Q: The target is the phage gp6-like head-tail connector protein from Chengkuizengella, possibly just one domain of it.

Target sequence: MIPNSDVSQDEELSILLTTASEIIEKRCGRKFEIQEYIEKHSGTDWDHLFTKNYPITNVDYVKMTEEEVNDYEIMPEEGILFRDSCWERGQRNIEIKYTAGYEDNIPKSLEQACLFLAKVIYTEEWGKASERIGNQYSVTFIQGESNDLPPVVLALIGPYIGRAVR

Starting minibinder: RRLAEGYLERMANEGLSLEDFIRELDEVIEEMIEAIEAGEIPNPPYFPGKDPSEATPEDWERDEAFYASERPEQVRLLRAALAEVRALQ

This is the structural model for those sequences.
């Protein structure tokens, strides 16, 4: 943007888009922003281990019963660590430190969902209580038969709804 | 945040009008439908109400059956959304 907008206008737009993003992340049960995570997992003597966050971009370490292991394969898009010799059965006996999420490759479908939702908030509900929309999501499209997001938004985010939400 | 940053950068670069937004939305919906029908969208494990850290092989098998019915429904919803978007044009 060559001519800079008024700081207050940029701030209002940023708040609106951030709010829409938070609503979408909550509905999907996922954080899409790339971040580092540390997780504890219970092995089930199975060759699949599922991270809570994906896509995986890097795995710093995996410790199984406090011993570092490196004989696994990564399926990034699915959030799977595959180990042919399987993950030893135990309770919270596996610790994983990894990075997951989108950086420069955010799906266009998610971006469009965010923009659509922000537009809806701006045009119909902006003056009501925009700073509380996430918790006070009482606008018209929450009413009636659906207590959910606009149909276009739901369609756009559907393939990205997280593995634990439904 | 990340979603908003991507859009803000494109707005700054392209000067997106409402008509351009609707046109891009049409294109994105069509691209998503094509990707799903081509099997290009990954099927992450689905465990309703269950933490993935406790998943079992039985959960995985059930999850695959879920996606066999879910992908056609996703396409149906996307086509309905596409029709609504085209009505705005």
């Amino acid at each position: 943007m060559i001519p800079n907008s008024d700081v207050s206008q940029d701030e209002e737009l940023s708040i609106l888009l951030t709010t829409a993003s938070e609503i979408i992340e909550k509905r999907c049960g996922r954080k899409f922003e790339i971040q580092e995570y540390i997780e504890k997992h219970s092995g089930t003597d199975w060759d699949h281990l599922f991270t809570k966050n994906y896509p995986i971009t890097n795995v710093d370490y995996v410790k199984m019963t406090e011993e570092e292991v490196n004989d696994y394969e990564i399926m990034p898009e699915e959030g799977i660590l595959f180990r042919d010799s399987c993950w030893e059965r135990g309770q919270r006996n596996i610790e994983i430190k990894y990075t997951a999420g989108y950086e420069d490759n955010i799906p266009k479908s998610l971006e469009q969902a965010c923009l659509f939702l922000a537009k809806v908030i701006y045009t119909e509900e902006w003056g009501k209580a925009s700073e509380r929309i996430g918790n006070q999501y009482s606008v018209t499209f929450i009413q009636g038969e659906s207590n959910d997001l606009p149909p276009v938004v739901l369609a756009l985010i559907g393939p990205y709804i997280g593995r634990a939400v439904r | 945040r990340r979603l908003a940053e991507g859009y803000l950068e494109r707005m700054a670069n392209e000067g997106l009008s409402l008509e351009d937004f609707i046109r891009e939305l049409d294109e994105v919906i069509e691209e998503m439908i094509e990707a799903i029908e081509a099997g290009e969208i990954p099927n992450p494990p689905y465990f309703p109400g269950k933490d993935p850290s406790e998943a079992t092989p039985e959960d995985w098998e059930r999850d695959e059956a879920f996606y066999a019915s879910e992908r056609p429904e996703q396409v149906r919803l996307l086509r309905a959304a596409l029709a609504e978007v085209r009505a705005l044009q």

A: Every structure and outcome here is a computed prediction, and none has been checked by experiment.

Q: What happens with F47->Q/P48->Y, in the binder's long loop?

A: The pair is predicted to be damaging, so the starting design remains the incumbent. Binder F47 lies against target F50 and R163, whereas glutamine only grazes R163. Y48 brushes target R163 and R166, adding little over proline. Losing the aromatic contact is the likely cost, though the swaps are not separated.

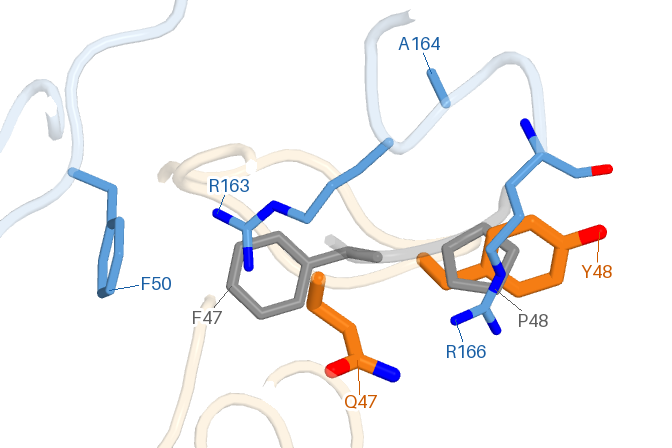
F47->Q/P48->Y beside target F50, R163 and R166, with old side chains gray, new ones orange and target residues blue. Each close-up shows one of several predicted models, with close polar atoms joined by dashes; the text follows the consensus of the predictions, so the two can differ.

Q: And L18->E/Y46->S, in the second helix and the long loop?

A: This variant is predicted to be advantageous and becomes the incumbent. Binder L18 hardly reaches target K119, but glutamate forms a salt bridge with it. S46 gives up the tyrosine's packing against target R163 and R166, keeping a faint touch on R163. The new charge pair plausibly outweighs that loss, but neither swap can be credited alone.

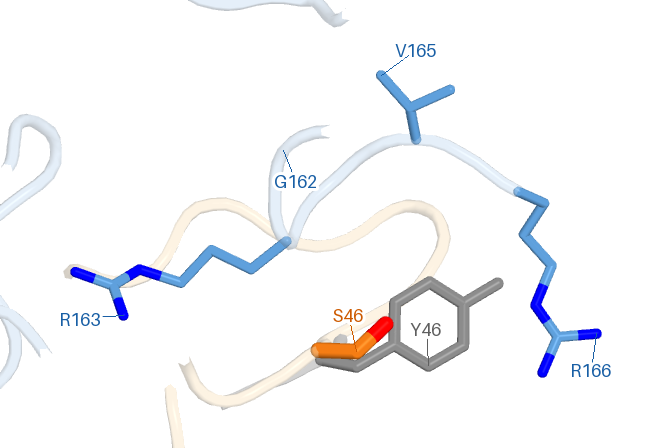
Y46->S near target R163, V165 and R166.

Q: How does L3->E/T56->I fare, near the N-terminus and at the end of the long loop?

A: The prediction is that it is damaging, and it is dropped. Binder L3 nestles among target S21, I24, F32, I106 and C114, a largely hydrophobic pocket. Glutamate, which is costly to bury, keeps only I106 of these and lies against target E111. I56, like the threonine, merely skims target W46, so the vacated pocket is the likelier cause.

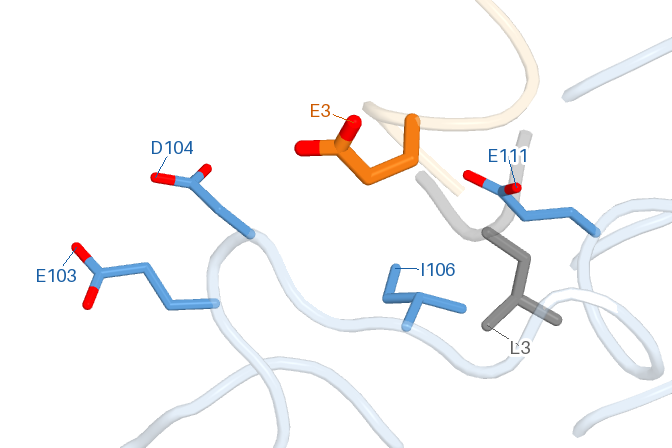
L3->E near target E103, I106 and E111, with the old binder laid onto the new pose.

Q: What about E24->K/L25->F, neighbours in the second helix?

A: Together they are predicted to be severely damaging, and the incumbent stands. Binder K24 sits closer against target Q112 than the glutamate does. F25 keeps the leucine's partners, target Q112, F116 and L156, and adds V152, while binder M32 loses target S109. The contacts do not explain so large a drop; the ring may be too bulky, or the charge reversal unfavorable.

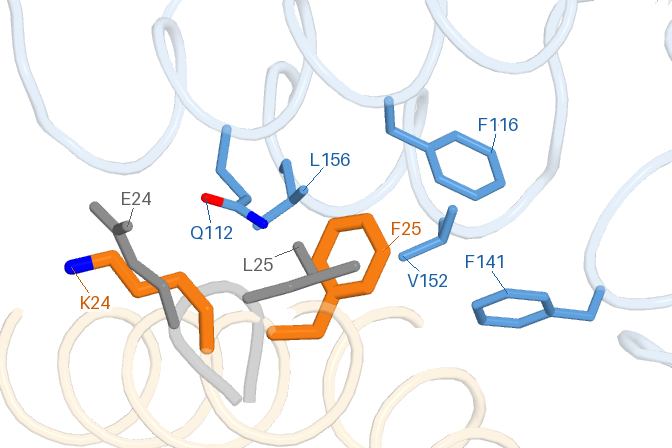
L25->F/E24->K with target Q112, F116, V152 and L156.

Q: What comes of P48->L/L77->F, in the long loop and third helix?

A: This pair is predicted to be damaging and is set aside. In the incumbent, binder P48 rests on target R166, while leucine finds no lasting partner. F77 meets target A155 just as leucine does. Proline restricts the backbone, so it may help hold the loop against the target.

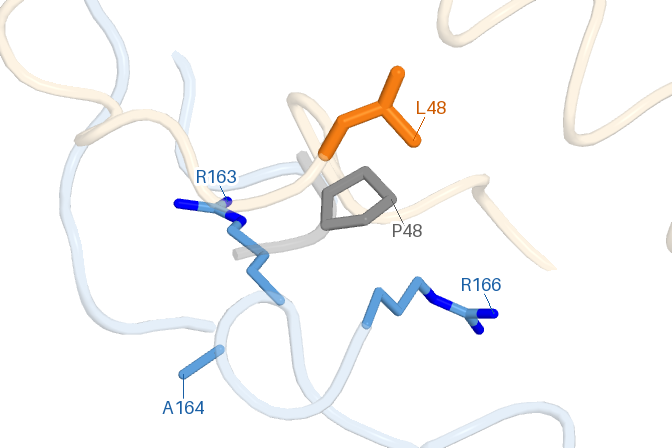
P48->L near target R163, A164 and R166.

Q: And E31->L/K50->D, in the second helix and the long loop?

A: These swaps are predicted to be damaging, leaving the incumbent in place. Binder E31 forms a salt bridge with target K108, and leucine offers no steady contact in return. Binder D50 lies closer against target A164 than the lysine does, which probably cannot make up for the lost charge pair.

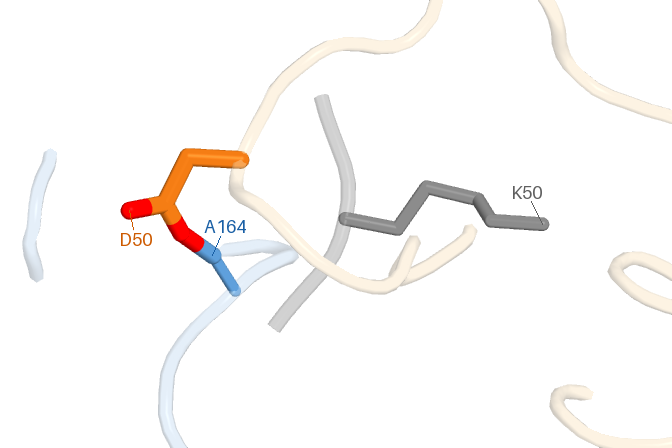
K50->D beside target A164.

Q: What does L3->F/E18->L do, near the N-terminus and in the second helix?

A: It is predicted to be highly damaging and is not kept. Binder F3 fails to settle in the leucine's pocket around target I24, F32 and I106. L18 forfeits the salt bridge to target K119 and only grazes target Y137. Either loss could matter, but with both glutamate and phenylalanine leaving it, the pocket seems to need the right shape as well as hydrophobicity.

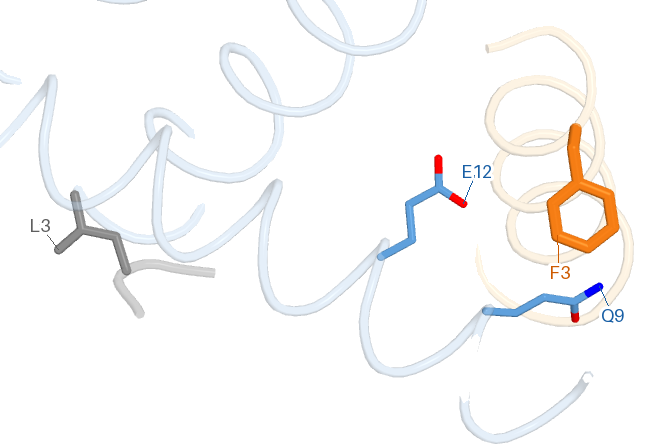
L3->F with target Q9 and E12, the old binder laid onto the new pose.

Q: How about L8->Q/L25->M, in the first and second helices?

A: The variant is predicted to be damaging, so the incumbent holds. Binder L8 covers target L13 and L17, whereas glutamine turns to hydrogen-bond with target S14. M25 retains target Q112, F116 and L156. Trading hydrophobic contact for a polar one may be the cost, though methionine's flexibility could contribute.

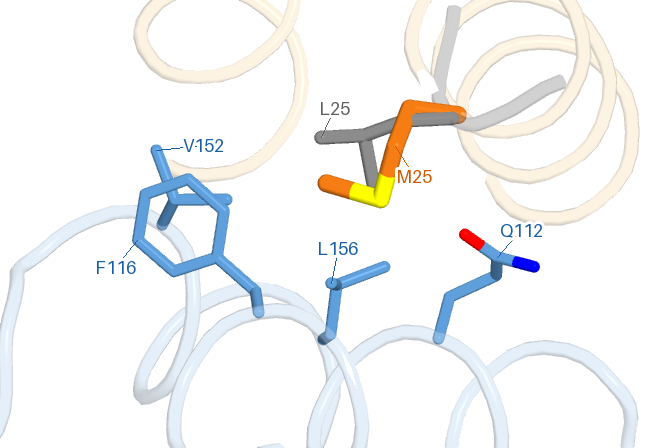
L25->M among target Q112, F116, V152 and L156.

Q: And Q74->L/A81->N, both in the third helix?

A: Here the change is predicted to be strongly damaging, and it is discarded. The pose shifts, and binder residue 74 moves from target P159 to F141. Binder A81 fits against target V152, while asparagine only brushes target I133, G134, Y137 and A155. A larger, polar side chain may not fit where alanine lets the helix lie close.

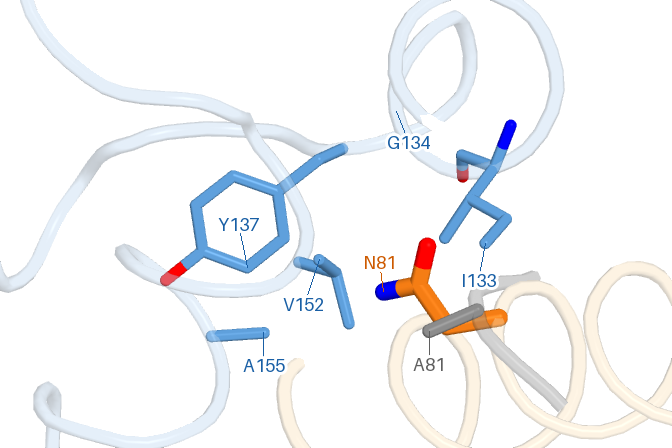
A81->N near target I133, Y137, V152 and A155.

Q: What follows from A4->G/Q74->R, in the first and third helices?

A: The combination is predicted to be advantageous, and both swaps carry forward. Binder A4 presses on target L17, C114 and L115, which glycine touches only lightly. Nearby, binder Y7 gains a hydrogen bond to target Q112, and binder R2 reaches target S14. R74 keeps the contact with target P159 despite approaching the like charge of target R166. Removing the methyl group may let the first helix settle better, though arginine's share is unknown.

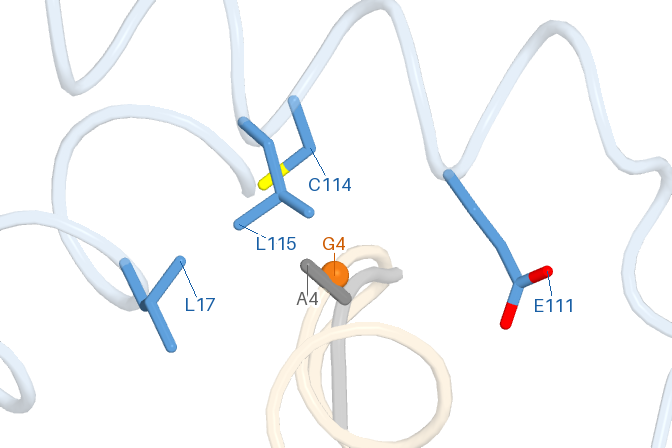
A4->G against target L17, E111, C114 and L115.

Q: What about V28->N/E84->I, in the second and third helices?

A: This is predicted to be advantageous, giving a new incumbent. Binder V28 lies against target K108, S109 and Q112; asparagine stays there and hydrogen-bonds to S109 and Q112. I84 extends the glutamate's contact with target V152 to P151, and binder L88 gains target F116, although binder R74 leaves target P159. Each swap appears to suit its surroundings, one polar and the other hydrophobic, and either may supply the gain.

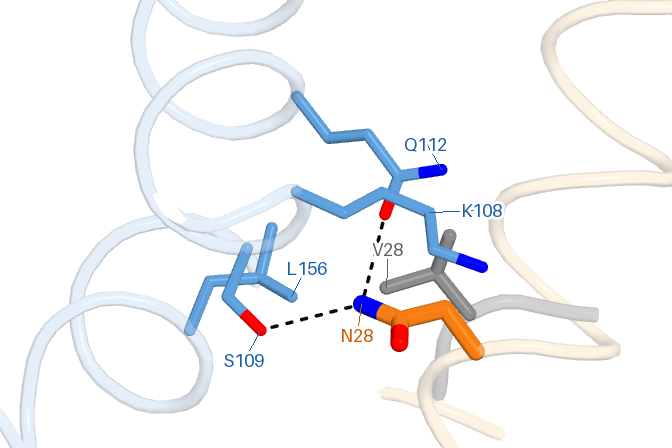
V28->N with target K108, S109, Q112 and L156.

Q: How does L25->H/P48->F do, in the second helix and the long loop?

A: It is predicted to be very damaging and is dropped. The incumbent has binder L25 on target Q112, F116 and L156, and binder P48 on target R166. The variant cannot be placed reliably on the target, so its contacts are unknown. A polar ring in a mostly hydrophobic site is one suspect, and the missing proline another.

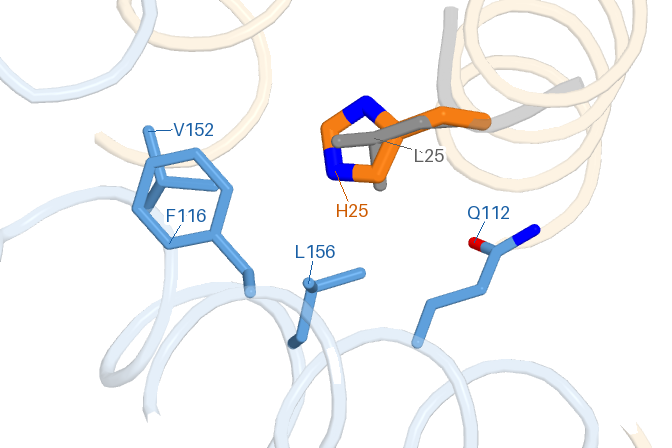
L25->H with target Q112, F116, V152 and L156.

Q: And L25->H/N28->D, about a turn apart in the second helix?

A: This too is predicted to be severely damaging, and the incumbent stays. Again no trustworthy pose emerges. Aspartate lacks the amide donor of binder N28, which could upset the hydrogen bonding with target S109 and Q112. Histidine is common to both unplaced variants, which points toward the loss of binder L25 without proving it.

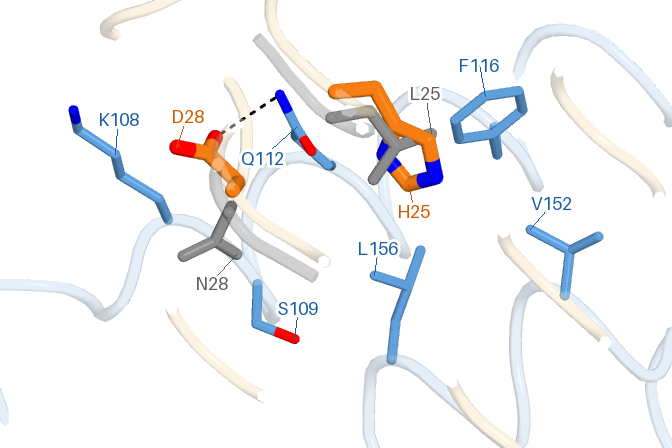
N28->D/L25->H with target K108, S109, Q112, F116 and L156.

Q: What is the effect of A12->R/N43->H, in the first helix and the long loop?

A: The pair is predicted to be tolerated, with essentially no change, and is not adopted. Neither original residue has a steady target partner. Binder R12 adds a salt bridge to target D10 and a hydrogen bond to the backbone of target N4, while binder H43 skims target E78. Such peripheral contacts may gain little over contact with water.

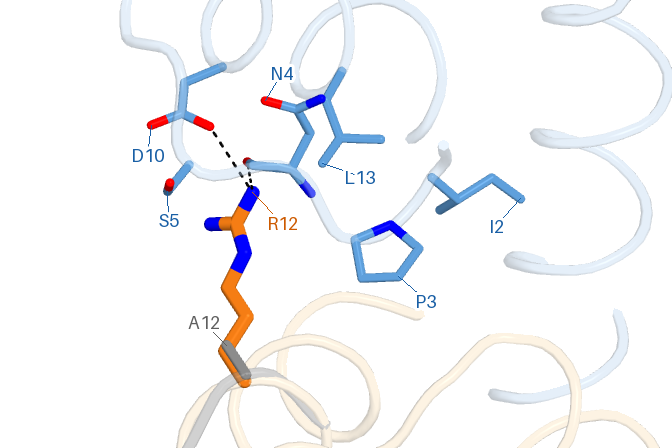
A12->R near target N4, D10 and L13.

Q: And P44->A/D63->L, in the long loop and third helix?

A: These are predicted to be tolerated, about level with the incumbent, which is retained. Binder A44 meets target Y54 and E78 as proline does, and binder residue 63 has no lasting target contact either way. Binder S46 and F47 lose some contact with target R163, apparently at little cost. This proline seems replaceable.

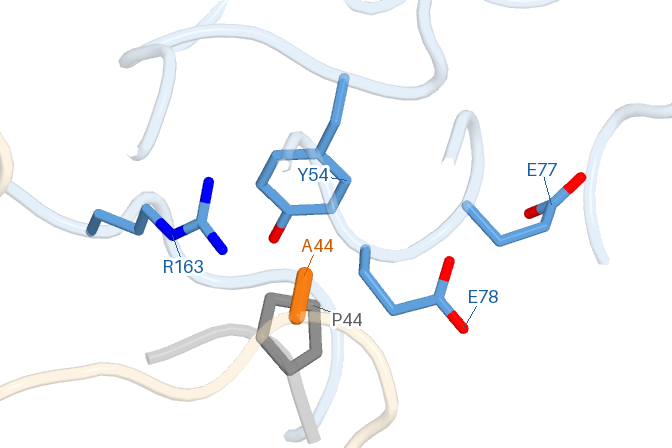
P44->A beside target Y54, E78 and R163.

Q: What happens with Y7->T/P52->L, in the first helix and the long loop?

A: The outcome is predicted to be damaging, so neither swap is kept. Binder Y7 spans target K108, E111, Q112 and L115, hydrogen-bonding to Q112 and, through a backbone contact, to E111. Threonine reaches only L115. Binder L52 keeps target R163 but loses target K52. The shorter reach at position 7 is probably the larger loss.

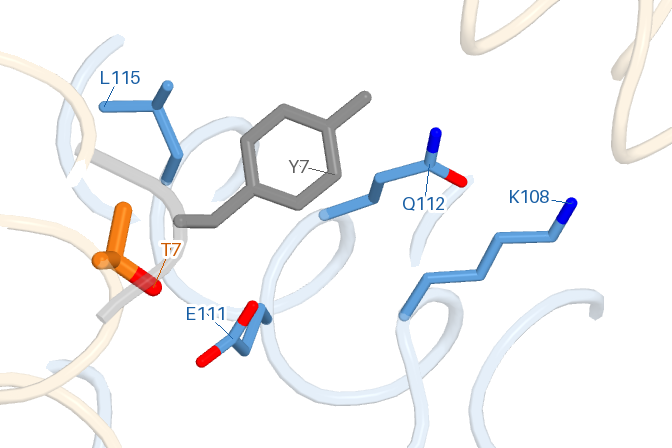
Y7->T with target K108, E111, Q112 and L115.

Q: And M32->N/V85->W, in the second and third helices?

A: That is predicted to be greatly damaging, and the incumbent survives. Binder M32 stretches across target S109, L156 and P159; asparagine hydrogen-bonds to S109 but abandons the hydrophobic partners. W85 keeps the valine's contact with target V152 and adds F116. The lost methionine packing is a plausible cause, as is crowding by tryptophan.

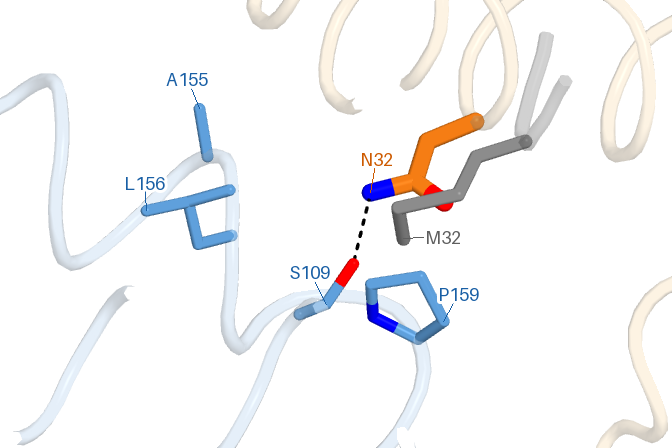
M32->N near target S109, L156 and P159.

Q: Which design comes out best overall?

A: The one carrying A4->G/L18->E/V28->N/Y46->S/Q74->R/E84->I. It is predicted to be far better than the start, with a confidently modelled interface.

Final sequence: RRLGEGYLERMANEGLSEEDFIRELDENIEEMIEAIEAGEIPNPPSFPGKDPSEATPEDWERDEAFYASERPERVRLLRAALAIVRALQ

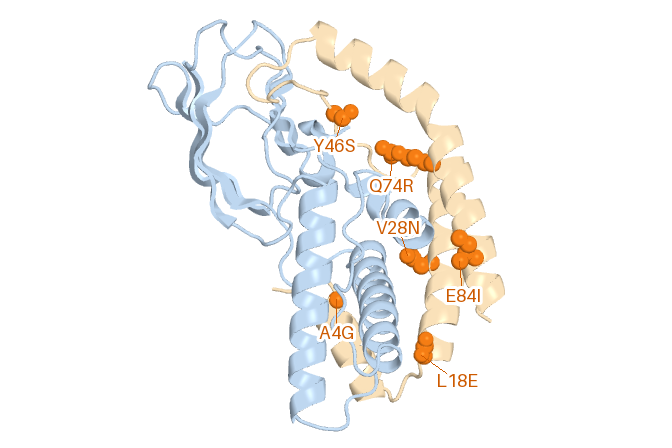
The final complex, with the target pale blue, the binder pale orange and side chains that differ from the start as orange spheres.

Q: What does this target want from a binder?

A: Although paired swaps leave individual roles inferred, the predictions favor well-fitted hydrophobic side chains. Binder L3 fills the pocket at target I24, F32 and I106, binder L8 covers target L13, and binder L25 and M32 span target F116, L156 and P159. A small A81 and an aliphatic I84 on the binder suit target V152, and glycine at binder position 4 may make room for the first helix.

Polar groups are favored where they have a matching partner: binder E18 and E31 opposite target K119 and K108, binder N28 at target S109 and Q112, and binder Y7 reaching Q112. In the binder's loop, F47 and P48 are worth keeping against target F50, R163 and R166.

The predictions argue against rings at binder positions 3 and 25, against polar replacements at 3, 8, 32, 47 and 81, and against shortening Y7. An added hydrogen bond or peripheral salt bridge does not by itself promise stronger predicted binding, especially when hydrophobic packing is given up for it.